# Designing a three-helix minibinder against ribosomal protein uL18

An alanine on a lysine-rich helix is the most distinctive feature of this site: a small nonpolar patch among long, positively charged side chains. The target is uL18, a protein of the large ribosomal subunit that binds 5S rRNA. The binder is a 63-residue helical minibinder. Structures and binding outcomes alike are computed here, and none has been measured in the laboratory.

Target sequence: MRRSSENKNSRRQIRHARVRARVSGTKEKPRLSVFRSLRNITVQLIDDTASKTLCQSGGKEVGKEKVENYSGKCAVAYLAGKKLAEKAKALGVTKAVFDRGGYQYHGRVAALAAGARDGGLEF

Starting binder sequence: SEEEKEEEIEELIEEIGELVKDDPDLYYMYKRFLRILAGVKSPKTKIRMLKTALEVFKEILAQ

The alanine is target Ala90. Around it lie target Glu86, Lys87, Lys89 and Leu91, the loop from Gly92 to Thr94, a strand carrying Leu54, and a loop with Lys27 and Glu28. In the starting model, binder helices 2 and 3 cover this surface. Binder Phe33, Thr52 and Ala53 meet Ala90, while Phe57 and Ile60 reach Leu91. Binder Asp25 pairs with Lys27, and Arg48 with Glu86. This design is the first template.

## Ala53Met+Val56Ile

Both mutations are on binder helix 3. Ala53 rests against target Ala90, and Val56 touches Lys87 and Leu91. The verdict on Ala53Met+Val56Ile is a large predicted loss of binding, so the template stays as it was. The model no longer places the binder reliably, leaving no new contacts to read. Added bulk against the small Ala90 surface may be the problem, though the pair cannot be separated.

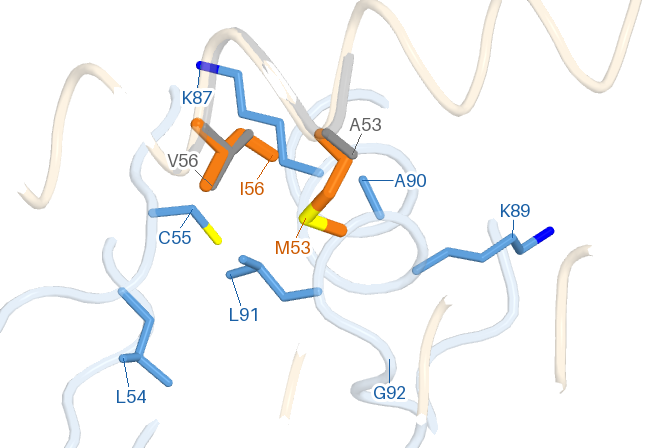
Ala53Met and Val56Ile laid onto the earlier design's pose, old side chains gray and new ones orange, with target Lys87, Ala90 and Leu91 among the residues in blue. The close-ups each come from a single predicted structure, whose polar contacts are dashed; some don't hold up in repeat predictions, and the text doesn't count them.

## Met29Arg

Met29, on binder helix 2, lies against target Lys27, Leu54 and Leu91. With Met29Arg in place, the binder is now predicted to bind the target more readily, and the mutation is carried forward. Arg29 hydrogen-bonds to the backbone of Lys27 and still lies along Leu54 and Leu91. Arginine probably suits this mixed surface because it pairs a polar, charged end with a largely nonpolar stem. Elsewhere, binder Asp25 now pairs with target Lys52 and binder Arg32 with Glu28, while the Arg48 salt bridge to Glu86 disappears.

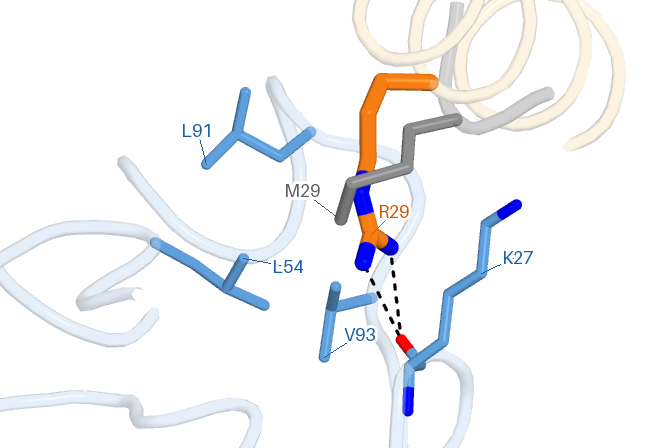
Close-up of Met29Arg beside target Lys27, Leu54, Leu91 and Val93.

## Asp25Pro+Arg32Leu+Ile36Phe

All three mutations fall on binder helix 2. Asp25 forms a salt bridge with target Lys52. Arg32 pairs with Glu28 and hydrogen-bonds to the backbone of Gly92, and Ile36 touches Lys89, Gly92 and Thr94. Predicted affinity following Asp25Pro+Arg32Leu+Ile36Phe, with the template as reference, decreases sharply, and none of the three is kept. No dependable pose remains. The loss of two charged side chains that face oppositely charged partners may contribute, but the trial cannot say which mutation does the damage.

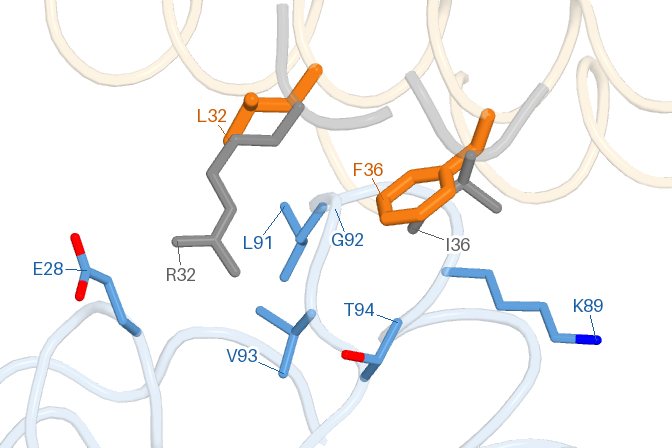
Close-up of Arg32Leu and Ile36Phe with target Glu28, Lys89, Gly92 and Thr94.

## Phe33Arg

Phe33, on binder helix 2, covers target Ala90 with its aromatic ring. I'd call Phe33Arg a clear loser for binding the target, as far as prediction goes; the template keeps Phe33. The modelled complex loses any trustworthy arrangement. A likely reason is charge: arginine replaces a nonpolar ring at a nonpolar patch, with target Lys87 and Lys89 close by.

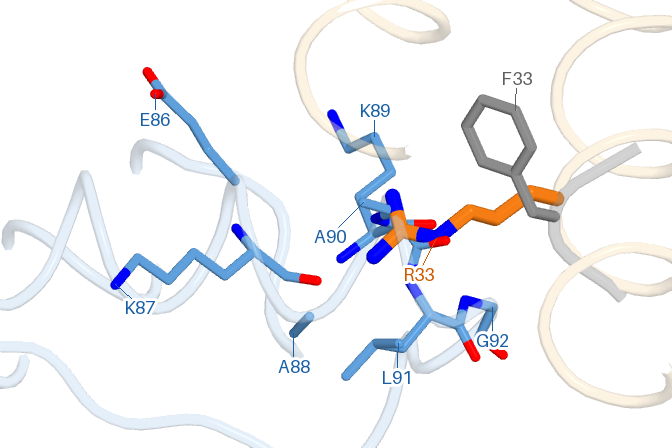
Phe33Arg laid onto the earlier design's pose, near target Lys87, Lys89, Ala90 and Leu91.

## Phe33Trp

The same position now receives a larger aromatic residue, where Phe33 again sits against target Ala90. The Phe33Trp variant is expected to associate with the target much less readily than the template, which therefore stands. Once more, the placement is too uncertain for its contacts to be read. Since tryptophan is also aromatic and largely nonpolar, its extra size is the more plausible culprit.

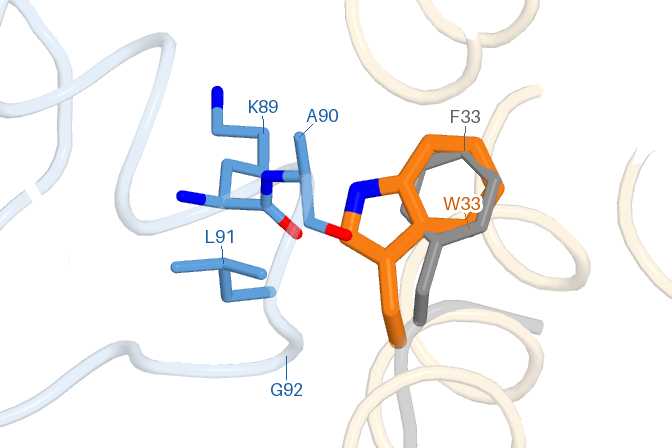
Phe33Trp laid onto the earlier design's pose, near target Lys89, Ala90, Leu91 and Gly92.

## Ala53Tyr

Ala53 returns to the test, this time alone. On binder helix 3, its small methyl side chain meets target Ala90. Ala53Tyr is worth a look, because it is predicted to impair binding to the target severely; alanine stays in the template. No reliable interface survives in the model. Tyrosine is far bulkier than alanine, so crowding where the helices meet is a reasonable inference.

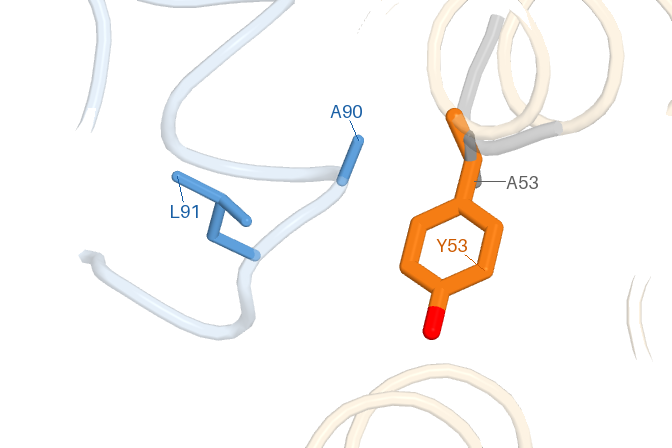
Close-up of Ala53Tyr with target Ala90 and Leu91.

## Glu6Arg+Thr52Met

Glu6 is on binder helix 1, with no steady contact to the target. Thr52 is on helix 3, where it only grazes target Glu86 and Ala90. The verdict on Glu6Arg+Thr52Met is improved predicted binding, and both mutations join the template. Arg6 still touches nothing on the target, whereas Met52 lies firmly against Glu86. Methionine's longer nonpolar chain may simply cover more surface, but the gain belongs to the pair.

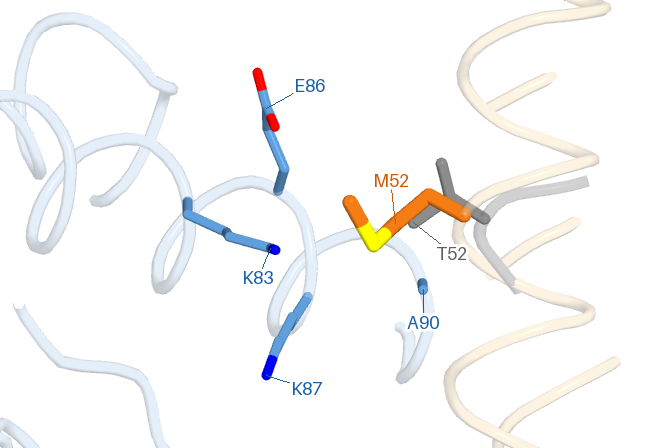
Close-up of Thr52Met with target Lys83, Glu86, Lys87 and Ala90.

## Val56Leu

Val56, on binder helix 3, touches target Lys87, Ala90 and Leu91. With Val56Leu, the binder is now predicted to bind the target far less readily, and the template retains valine. Leu56 keeps its contacts with Lys87 and Leu91 but loses Ala90, and binder Met52 no longer meets Glu86. These modest changes do not fully explain so large a drop.

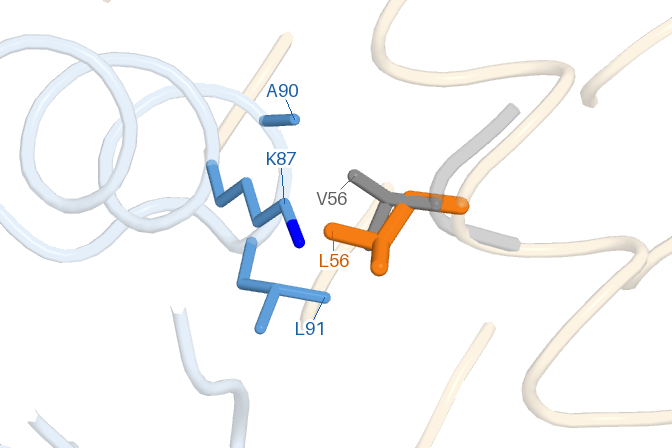
Close-up of Val56Leu with target Lys87, Ala90 and Leu91.

## Glu7Gly

Glu7 sits on binder helix 1, away from the target. Predicted affinity following Glu7Gly, with the template as reference, increases, and the glycine is carried forward. Gly7 makes no steady target contact either, and the salt bridge between binder Asp25 and target Lys52 is lost. The contacts offer no explanation for the improvement.

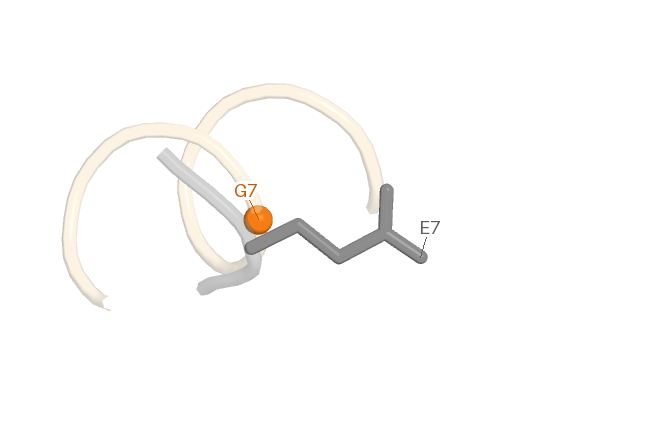
Close-up of Glu7Gly, with no target residue close enough to be drawn.

## Thr45Glu

Thr45 is on binder helix 3 but has no steady contact with the target. I'd call Thr45Glu neutral for binding the target, on the model's evidence, and the template does not change. Glu45 also stays clear of the surface, which fits the flat result: its new negative charge has no close partner on the target.

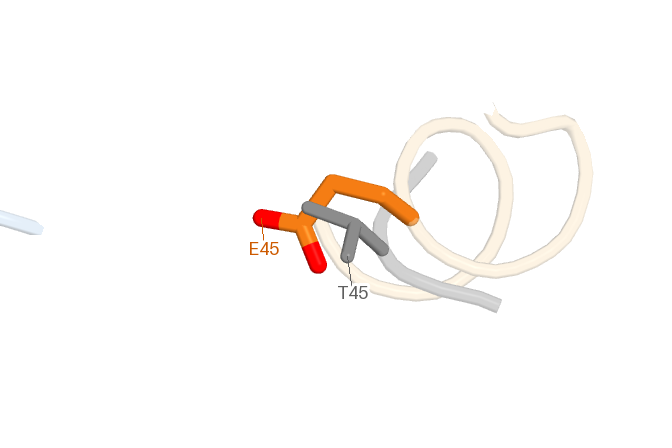
Close-up of Thr45Glu, with no target residue close enough to be drawn.

## Arg32Asn

In the template, Arg32 on binder helix 2 pairs with target Glu28, hydrogen-bonds to the backbone of Gly92 and rests against that glycine. The Arg32Asn variant is expected to associate with the target about as readily as the template, which keeps arginine for now. Asn32 retains only the Gly92 contact. Binder Arg29 also loses a hydrogen bond to the backbone of Leu91, and Met52 lets go of Lys83 and Lys87. These polar links at position 32 therefore seem to add little in the model.

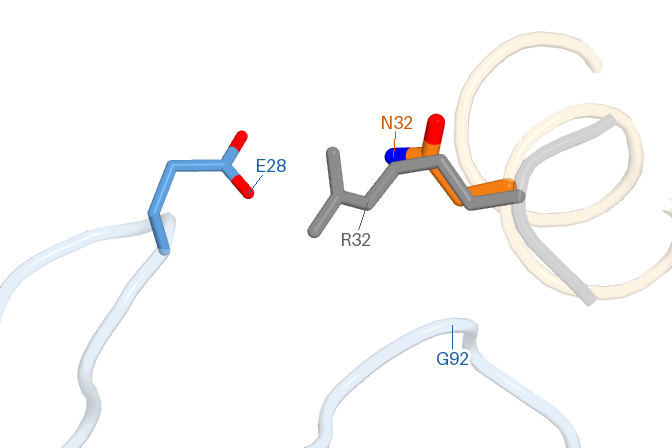
Close-up of Arg32Asn with target Glu28 and Gly92.

## Ala53Val

Valine is a smaller step up from alanine at the position facing target Ala90. Ala53Val is worth a look, because it is nonetheless predicted to impair binding to the target badly, and the template holds on to Ala53. Here the pose survives: Val53 still touches Ala90, while binder Met52 loses Lys83 and Lys87. Arg32Asn shows those same Met52 losses without a penalty, so the added bulk at 53 is the likelier cause.

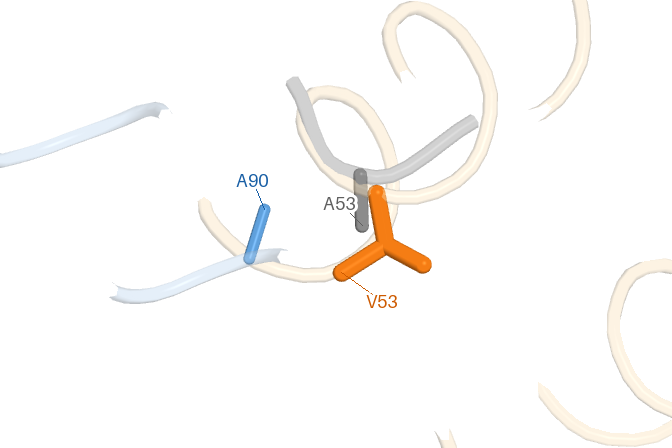
Close-up of Ala53Val with target Ala90.

## Arg32Asn+Arg35Lys+Val56Leu

This variant combines two mutations already seen singly with Arg35Lys, on binder helix 2. Arg32 bonds with target Glu28 and Gly92, Arg35 has no steady contact, and Val56 touches Lys87, Ala90 and Leu91. The verdict on Arg32Asn+Arg35Lys+Val56Leu is improved predicted binding, and all three enter the template. Asn32 keeps Gly92, Lys35 remains without a contact, and Leu56 keeps Lys87 and Leu91. Binder Arg29 now pairs with target Asp47 and touches Leu54, while Met52 gains Ala90. The new pairing of opposite charges may help, but credit belongs to the combination: leucine at 56 fares badly alone, and Arg35Lys is untested by itself.

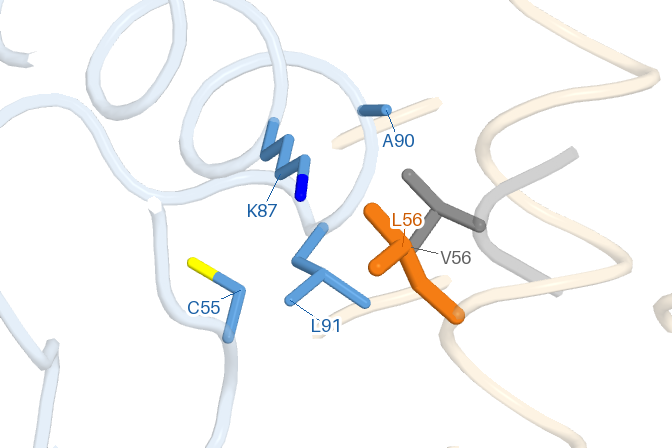
Close-up of Val56Leu with target Cys55, Lys87, Ala90 and Leu91.

## Tyr28His+Arg48Met

Binder Tyr28, on helix 2, lies against target Lys27, and Arg48, on helix 3, pairs with Glu86. With Tyr28His+Arg48Met, the binder is now predicted to bind the target much as before, so the template is unchanged. His28 hydrogen-bonds with target Glu28, while Met48 finds no steady partner. The new polar contact may offset the lost salt bridge, or neither may matter much.

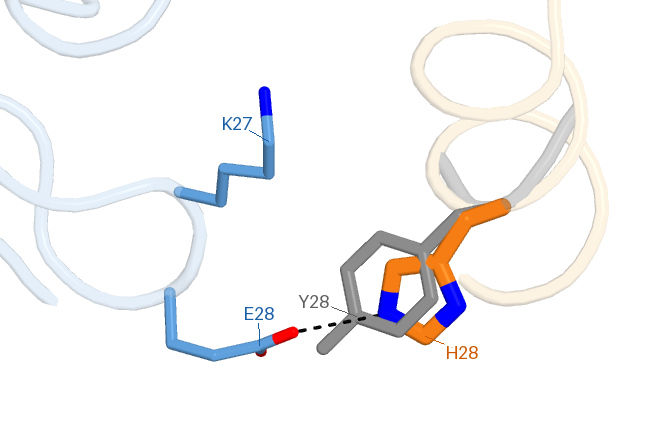
Close-up of Tyr28His with target Lys27 and Glu28.

## Arg29Thr+Arg48Leu+Ala53Arg

Arg29 pairs with target Asp47, hydrogen-bonds to the backbone of Lys27 and touches Leu54. Arg48 pairs with Glu86, and Ala53 meets Ala90. Predicted affinity following Arg29Thr+Arg48Leu+Ala53Arg, with the template as reference, decreases greatly, and all three are dropped. The binder has no dependable placement. A large charged residue at 53 is a strong suspect, given that site's record, but losing Arg29 could also contribute.

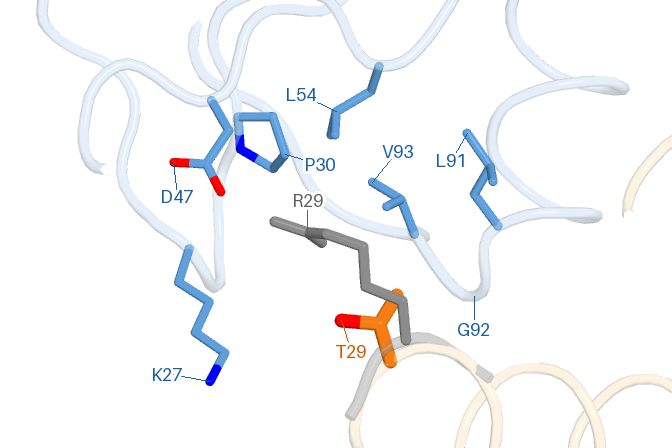
Arg29Thr laid onto the earlier design's pose, near target Lys27, Asp47, Leu54 and Leu91.

## Tyr28Asn

Tyr28 is now tested alone, with its ring against target Lys27. I'd call Tyr28Asn neutral for binding the target, again only as a prediction, and the template keeps tyrosine. Asn28 makes no steady contact. The tyrosine's contact with Lys27 thus appears to contribute little to the modelled interface.

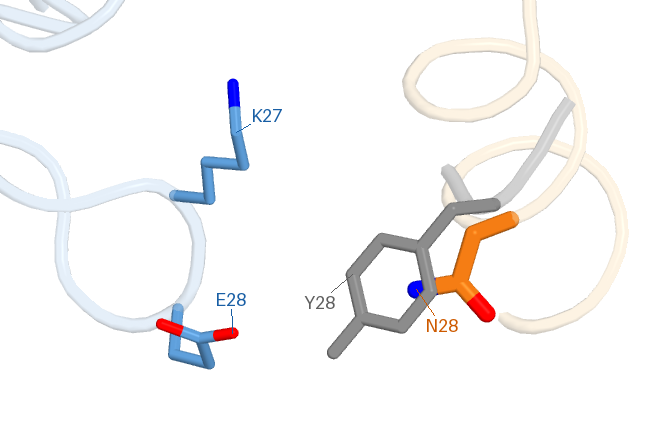
Close-up of Tyr28Asn with target Lys27 and Glu28.

## The final design

The best design overall is the template set by Arg32Asn+Arg35Lys+Val56Leu, which also carries Met29Arg, Glu6Arg, Thr52Met and Glu7Gly. It is predicted to bind far better than the starting design, with a confidently modelled interface.

Final binder sequence: SEEEKRGEIEELIEEIGELVKDDPDLYYRYKNFLKILAGVKSPKTKIRMLKMALELFKEILAQ

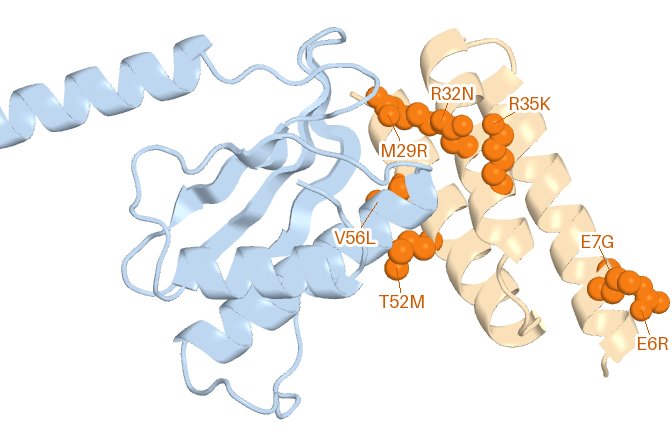
The whole final complex, target in pale blue and binder in pale orange, with side chains that differ from the start as orange spheres.

## What this target wants from a binder

The predictions favor a compact nonpolar core over target Ala90 and Leu91. Binder position 53 should stay alanine: valine and tyrosine each cost heavily alone, and the variants containing methionine or arginine there fail too. Position 33 favors phenylalanine, with both a charged replacement and a larger aromatic one predicted to be poor. Phe57 and Ile60 complete the contact with Leu91 and remain untested.

At the edge of that core, position 29 favors arginine, which can reach the Lys27 backbone and Asp47 while lying along Leu54. Methionine at 52 looks useful, though it arrived with Glu6Arg. Position 56 depends on its surroundings: leucine is poor in one template and acceptable in a better combination.

Positions 28 and 32 tolerate smaller polar residues, so their contacts look less critical. Losing Arg48 is tolerated alongside Tyr28His, but has not been tested alone. Asp25 and Ile36 remain unresolved, since they changed only together with Arg32Leu. The gain from Glu7Gly shows that a mutation far from the target can matter in prediction even when contacts cannot say why. Above all, avoid adding bulk at 53, or charge or bulk at 33.